Shaping a nanobody to the surface of ArdA

A tryptophan lies on a strand of ArdA, an antirestriction protein from Bacillota, with an aspartate next to it and an arginine nearby. This meeting of aromatic surface and charge marks one part of the site addressed here by a 120-residue nanobody. All structures and binding effects are model predictions, and experiments might show otherwise.

The target sequence, possibly one domain of the protein: MVDDMRVYIANLGKYNEGELVGDWFSFPIDEEDVAERIGLNSYYEEYAVHETDNFPIEIGEYISIEELNEMYDMICELPDYITDALDEFVSYYGSLEEVYEYKDEIY

The starting nanobody: EVQLAESGGGLVEPGGSLRLSCAASGRISRYHLVGWGRQAPGKQRELVATINSGGAGNYVDSVKGRFTISRDNAKNTVYLQMNSLKPEDTAVYYCNAIDPRDGGDYDESWGQGTQVTVSS

In silico complex, binder last:
Amino acid sequence: MVDDMRVYIANLGKYNEGELVGDWFSFPIDEEDVAERIGLNSYYEEYAVHETDNFPIEIGEYISIEELNEMYDMICELPDYITDALDEFVSYYGSLEEVYEYKDEIY
Amino acid sequence: EVQLAESGGGLVEPGGSLRLSCAASGRISRYHLVGWGRQAPGKQRELVATINSGGAGNYVDSVKGRFTISRDNAKNTVYLQMNSLKPEDTAVYYCNAIDPRDGGDYDESWGQGTQVTVSS
Repeated sequence: MVDDMRVYIANLGKYNEGELVGDWFSFPIDEEDVAERIGLNSYYEEYAVHETDNFPIEIGEYISIEELNEMYDMICELPDYITDALDEFVSYYGSLEEVYEYKDEIY
Repeated sequence: EVQLAESGGGLVEPGGSLRLSCAASGRISRYHLVGWGRQAPGKQRELVATINSGGAGNYVDSVKGRFTISRDNAKNTVYLQMNSLKPEDTAVYYCNAIDPRDGGDYDESWGQGTQVTVSS
């Protein structure tokens, strides 16, 4: 489950020029690898998440790679019974951070 | 392969609105991204909006706040609501379905297009 998590990260400057330039990234995500593979540099600095695959909760388009890796780290520490229904637990507790904080008390 | 058919184009005055529809022959729910592109005379086709499998829309800056993309998986249809239209929006609008692959490549299908003309 966690091993199959992927996000599709798009070069936002290229998107605004009408071109889809992006790739799939598995976790943990290396920022230099992203920049190399989707062409980020001083001219094309911005990126956005346009799709996810096997990611157990919804994420925002403009989430940072740092935030994505932090979410990954938290999800990796959750037991299977939580990750198998993570969207339901996040909905009940309000956030992934709350689910992570209370993970030892959830039944 | 999915076949895509656009409708809803026409002639409209600046500031007006149009709603484009795209009917798909196959299940659009199997594509990660579905979207709209446009091609103005003498220009290359460019994407203007995409919608992902979860229903989140993404837009190029030139149409943000004016265009809204939506999908109805039960009706196998994608919509583009275009408000506050400008002469610069004049183009043939194409629906497309996109399946991004590892390595930065992707498979895509395009429809035949519907003409949108914004003129006084």

Numbering runs sequentially along each chain, without an antibody scheme. At the outset, the nanobody's CDR3 lies against target Y8, L20, D23 and W24, its CDR2 meets target Y15, H50 and E51, and its framework reaches target N16 and G18. Every mutation is in the nanobody, and each trial is compared with the current lead, the best design so far.

The thing to know about P100L, in CDR3, is that it is predicted to strengthen the interaction with the target. Proline packs against target Y8 and W24 and makes a backbone hydrogen bond to W24. Leucine keeps all this and also reaches target E51, although nanobody H32 loses its hydrogen bond to that glutamate. A longer, more flexible hydrocarbon probably fits the aromatic patch better. The variant becomes the current lead.

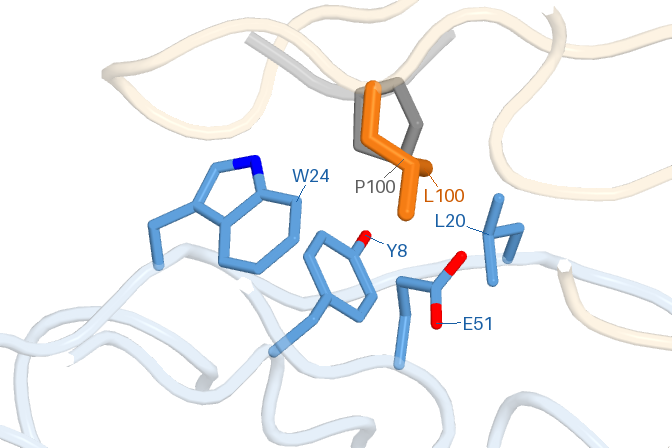
P100L beside target Y8, L20, W24 and E51, with the old side chain gray, the new one orange and target residues blue. Here and below, any dashes link polar atoms that lie close in one sampled model; the text counts only contacts that most of the models share.

Put simply, L100Y makes the modelled binder stick far less tightly. Where leucine rested on target Y8, W24 and E51, the tyrosine variant has no reliable pose. A rigid ring with a hydroxyl may be too much for this space, so leucine stays.

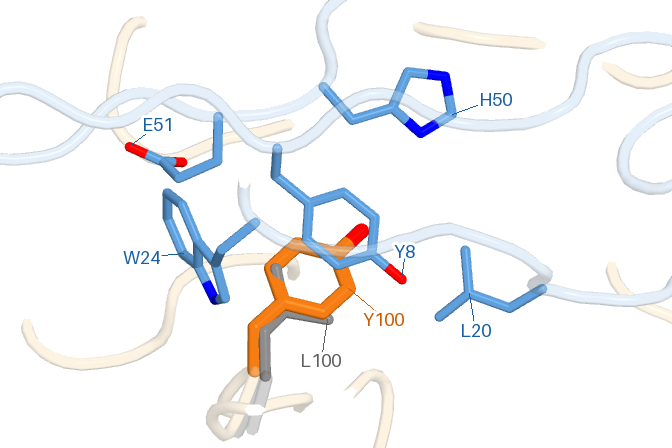
L100Y with target Y8, L20, W24, H50 and E51.

The H32N/R101Y/Y106Q variant's predicted affinity increases. In CDR1, asparagine 32 keeps histidine's packing on target E51 but leaves W24. In CDR3, position 101 only grazes target D23 and W24 before and after, while Q106 exchanges tyrosine's packing on target L20 for a hydrogen bond to its backbone. Nanobody L100 also loses touch with E51. The new bond may help, but no mutation can be credited alone. All three are carried forward.

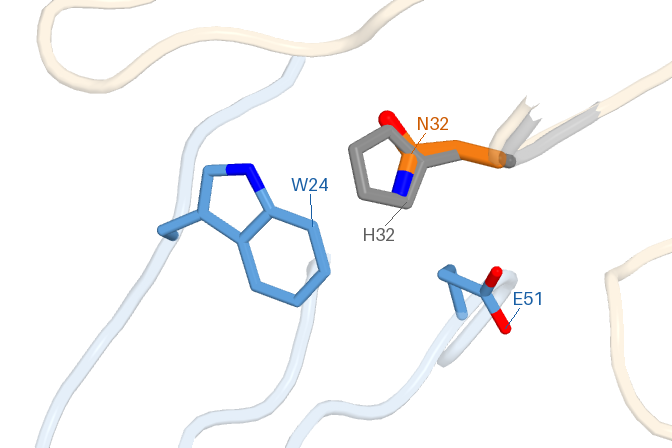
H32N with target W24 and E51.

Carrying N52R, the binder forms an interaction predicted to be much weaker than the current lead's. This CDR2 asparagine hydrogen-bonds to the backbone of target H50 and packs against E51; with arginine, the model finds no dependable arrangement. Nearby acidic residues might seem to invite a positive charge, but the long side chain probably cannot fit where a short amide meets the backbone.

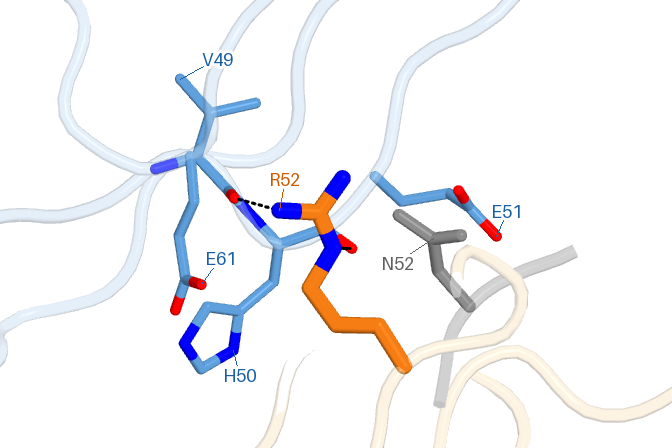
N52R with target V49, H50, E51 and E61.

For N32Y/Y101V/D102Q, the model expects binding to fall sharply. Position 32 loses its hold on target E51, and valine 101 stays as peripheral as tyrosine. Glutamine 102 replaces a salt bridge to target R6 with a hydrogen bond, and also bonds to and packs on W24. Nanobody Y31 gains contacts with target W24 and D53. These additions may be poor compensation for the charge pair and the E51 contact, though the causes cannot be separated.

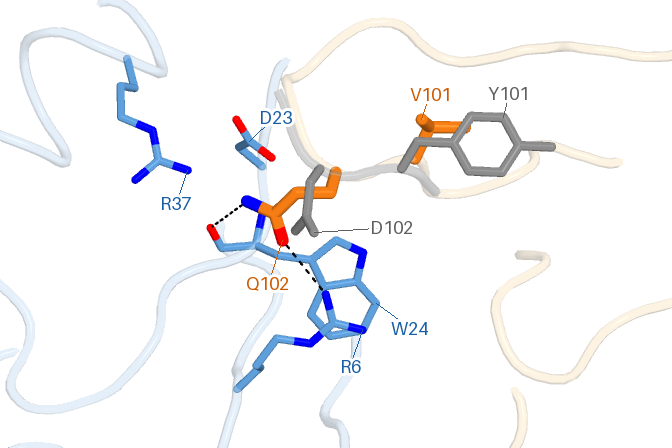
D102Q and Y101V with target R6, D23, W24 and R37.

The complex bearing N58F is likely tighter, by prediction, than that of the current lead. Both CDR2 residues make a backbone hydrogen bond to target Y15 and pack against Y15 and H50. Phenylalanine trades a hydrogen bond to target E61 for packing, and nanobody Q106 gains packing on target L20. A broad, nonpolar ring plausibly suits the neighbouring tyrosine and histidine better than a small amide. F58 joins the current lead.

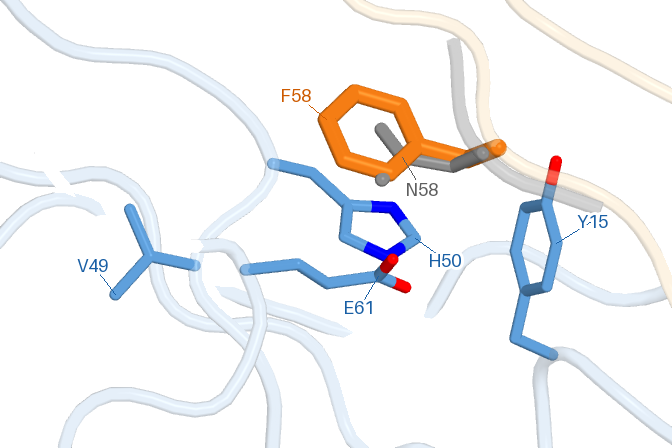
N58F with target Y15, V49, H50 and E61.

The thing to know about A56R is that it leaves the predicted interaction about where it was. Alanine, in CDR2, has no stable contact, whereas arginine reaches the backbone of target I59 with a hydrogen bond. Such a bond at the rim may barely repay the cost of ordering a flexible side chain. The mutation is not retained.

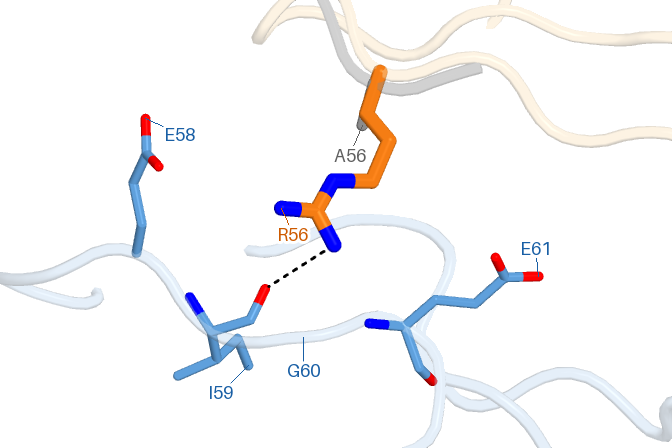
A56R with target E58, I59, G60 and E61.

Put simply, F58H/L100S/Y101I is expected to make the binder hold on much less tightly. Histidine 58 stays against target Y15 and H50 and hydrogen-bonds to E61, as asparagine did. Serine 100 gives up the packing on target Y8 and W24 and the backbone bond to W24, while isoleucine 101 merely brushes target R6. Framework contacts with target N16 and G18 also thin out, despite some new packing elsewhere. Stripping hydrocarbon from position 100 is a plausible, untested cause.

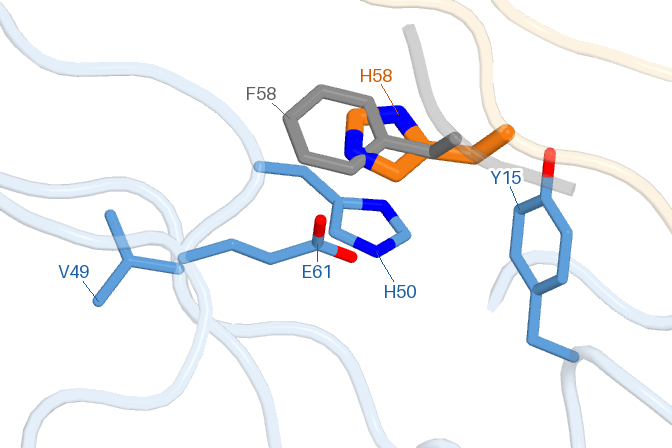
F58H with target Y15, V49, H50 and E61.

The F58T variant's computed affinity decreases steeply. Threonine still touches target Y15, H50 and E61, keeps the backbone bond and even adds a hydrogen bond to Y15, while nanobody Q106 loses its packing on target L20. The contacts alone hardly explain so large a drop. A small, branched side chain presumably covers the same neighbours less well than a phenyl ring.

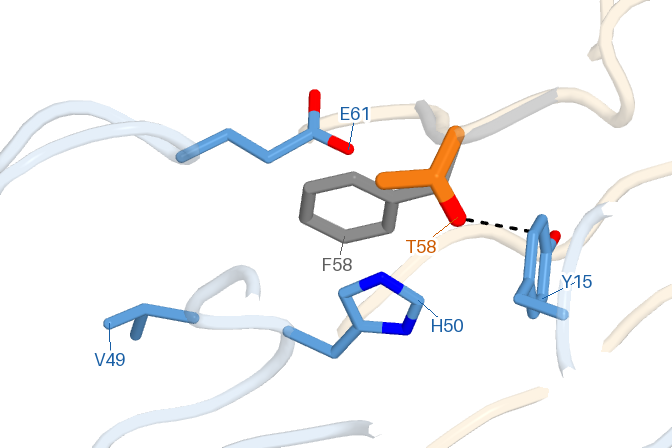
F58T with target Y15, V49, H50 and E61.

Carrying R30S/D105L/E108Q, the binder forms a modelled interaction that roughly matches the current lead's. Position 30 in CDR1 and positions 105 and 108 in CDR3 make no lasting contact with ArdA in either form, which probably explains why removing their charges matters so little. The current lead is unchanged.

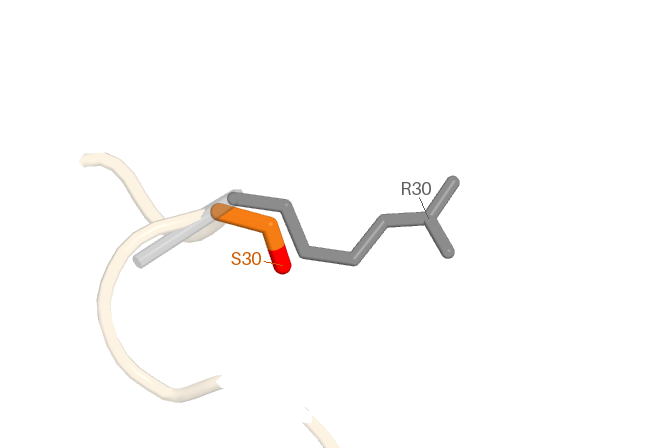
R30S, with no target residue close enough to be drawn.

For L33I/F58L/G103R, the model expects binding to fall. Isoleucine 33, in CDR1, packs on target H50, which leucine only skimmed. Leucine 58 keeps target Y15 and H50, leaves E61 and reaches L12 and Y62, while arginine 103 preserves glycine's backbone bond to target D23. Among other shifts, nanobody K64 loses its hydrogen bond to target Y62. Losing the ring at 58 may contribute, but it is not the only change.

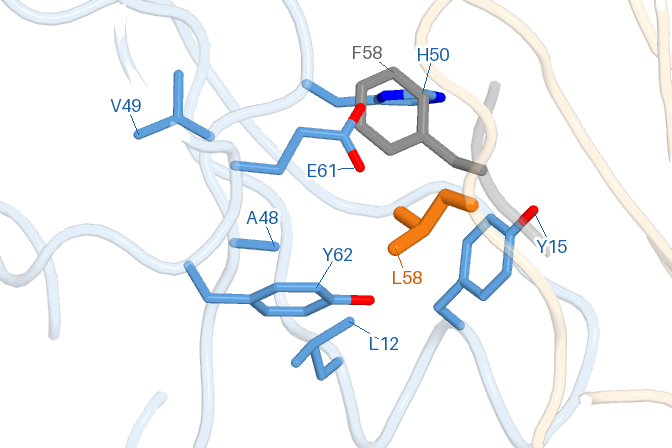
F58L with target L12, Y15, A48, V49, H50, E61 and Y62.

The predicted complex bearing S53Y is far looser than that of the current lead. This CDR2 serine hydrogen-bonds to target E51 through both backbone and side chain, and tyrosine keeps only the backbone bond. Nanobody N32 also leaves E51, and the salt bridge from nanobody D102 to target R6 disappears. The ring probably carries its hydroxyl too far out and disturbs the wider fit.

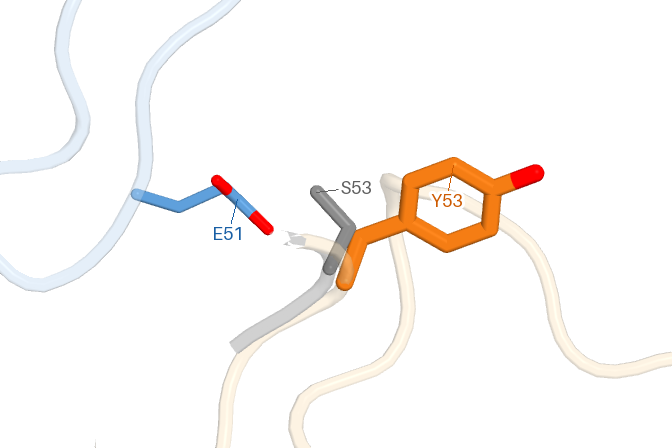
S53Y with target E51.

The thing to know about F58V/L100P/G103E is that it greatly weakens the predicted interaction. No trustworthy pose emerges, so new contacts cannot be read. The set removes the ring beside target Y15, undoes the earlier change beside W24 and puts an acid near target D23. Any of these could contribute.

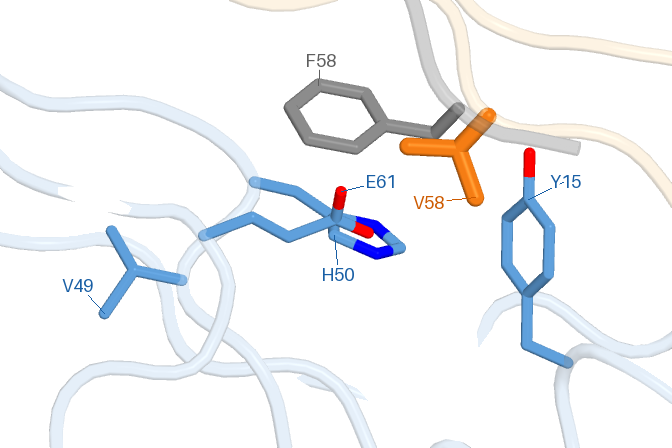
F58V with target Y15, V49, H50 and E61.

Put simply, S53T leaves the modelled binder sticking much as before. Threonine keeps serine's hydrogen bonds to target E51 and adds packing there, as does nanobody N52, while N32 loses it. Together with the tyrosine result, this suggests that a hydroxyl close to the backbone is what counts. Serine remains.

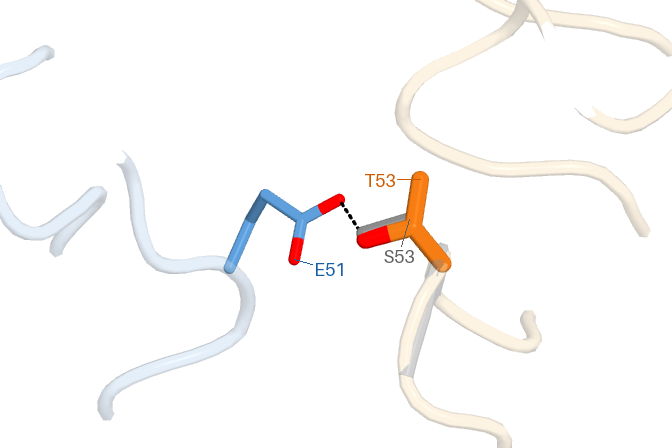
S53T with target E51.

The Y59R/G103D/G104A variant's predicted affinity decreases. Position 59, in CDR2, only brushes target Y15 and N16 either way. In CDR3, both glycines had backbone hydrogen bonds to target D23, and neither replacement keeps a stable contact. The salt bridge from nanobody D102 to target R6 goes too. Added side chains may distort the turn, and the new aspartate may be repelled by D23, although neither effect is isolated.

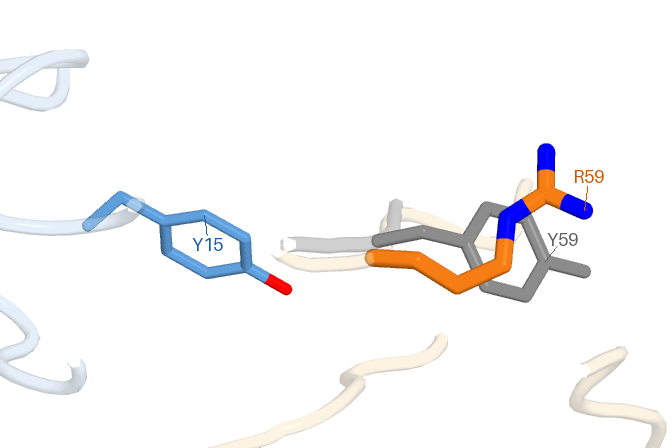
Y59R with target Y15.

Carrying G55S/A56M/D99R, the binder is expected to interact about as strongly as the current lead. Positions 55 in CDR2 and 99 in CDR3 stay clear of the target, and methionine 56 only just reaches target I59 and E61. Extra packing by nanobody L33 on target L20 and N52 on E51 brings no evident gain, and the set is not kept.

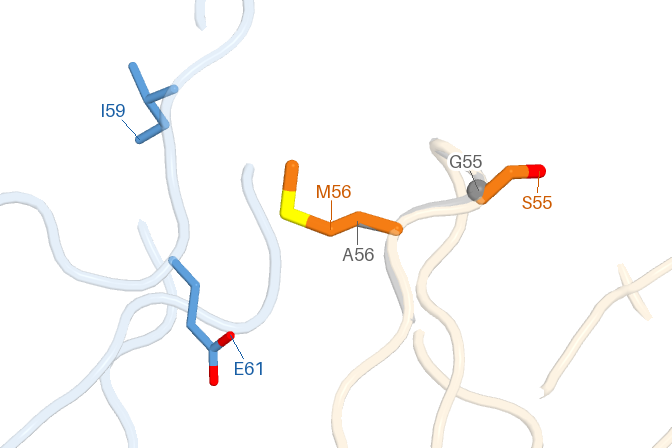
A56M and G55S with target I59 and E61.

For N52D/S53Y/Y101H, the model expects binding to fall a long way. The variant has no credible pose. Tyrosine 53 was already very costly alone, and aspartate 52 replaces the amide that bonded to the backbone of target H50 with a negative charge near E51. Position 101 had little contact to lose, so the CDR2 pair is the likelier cause.

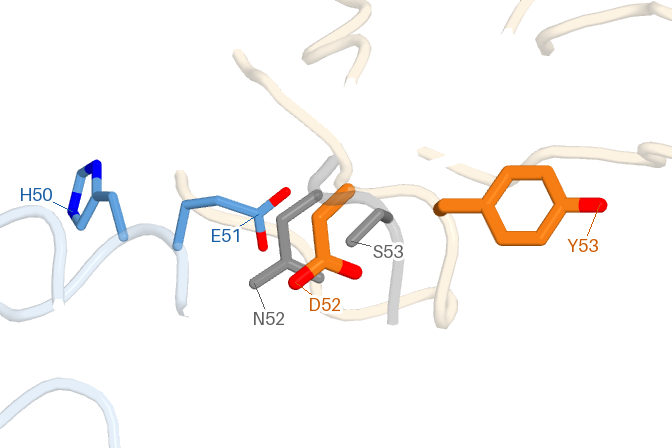
N52D and S53Y with target H50 and E51, the variant laid onto the earlier design's pose.

The best design overall carries H32N/N58F/P100L/R101Y/Y106Q. It is predicted to bind far better than the starting nanobody, and its interface is modelled with confidence.

Its sequence is: EVQLAESGGGLVEPGGSLRLSCAASGRISRYNLVGWGRQAPGKQRELVATINSGGAGFYVDSVKGRFTISRDNAKNTVYLQMNSLKPEDTAVYYCNAIDLYDGGDQDESWGQGTQVTVSS

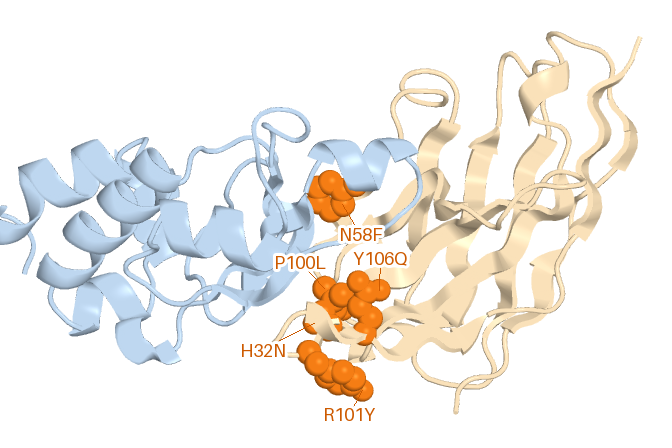
The final complex, with the target pale blue, the binder pale orange and side chains that differ from the start as orange spheres.

The predictions favor a binder that covers two aromatic patches on ArdA. Against target Y8 and W24, position 100 does best with a medium-sized aliphatic side chain, leucine, and poorly with tyrosine. Against target Y15 and H50, position 58 prefers phenylalanine to asparagine or threonine, even though those offer extra hydrogen bonds.

Around target H50 and E51, the predictions favor short polar side chains: asparagine at 52 and serine or threonine at 53, with bulky replacements best avoided. On evidence from combined mutations only, they also favor N32 and Q106, an aspartate at 102 to pair with target R6, and glycines at 103 and 104, rather than acids, beside target D23. The framework contacts of nanobody L47, V60, D61 and K64 with the target's Y15 to L20 stretch and Y62 persist in the best design, though these positions are never mutated. Changes tried at outlying positions 30, 55, 56, 99, 105 and 108 offer little predicted benefit.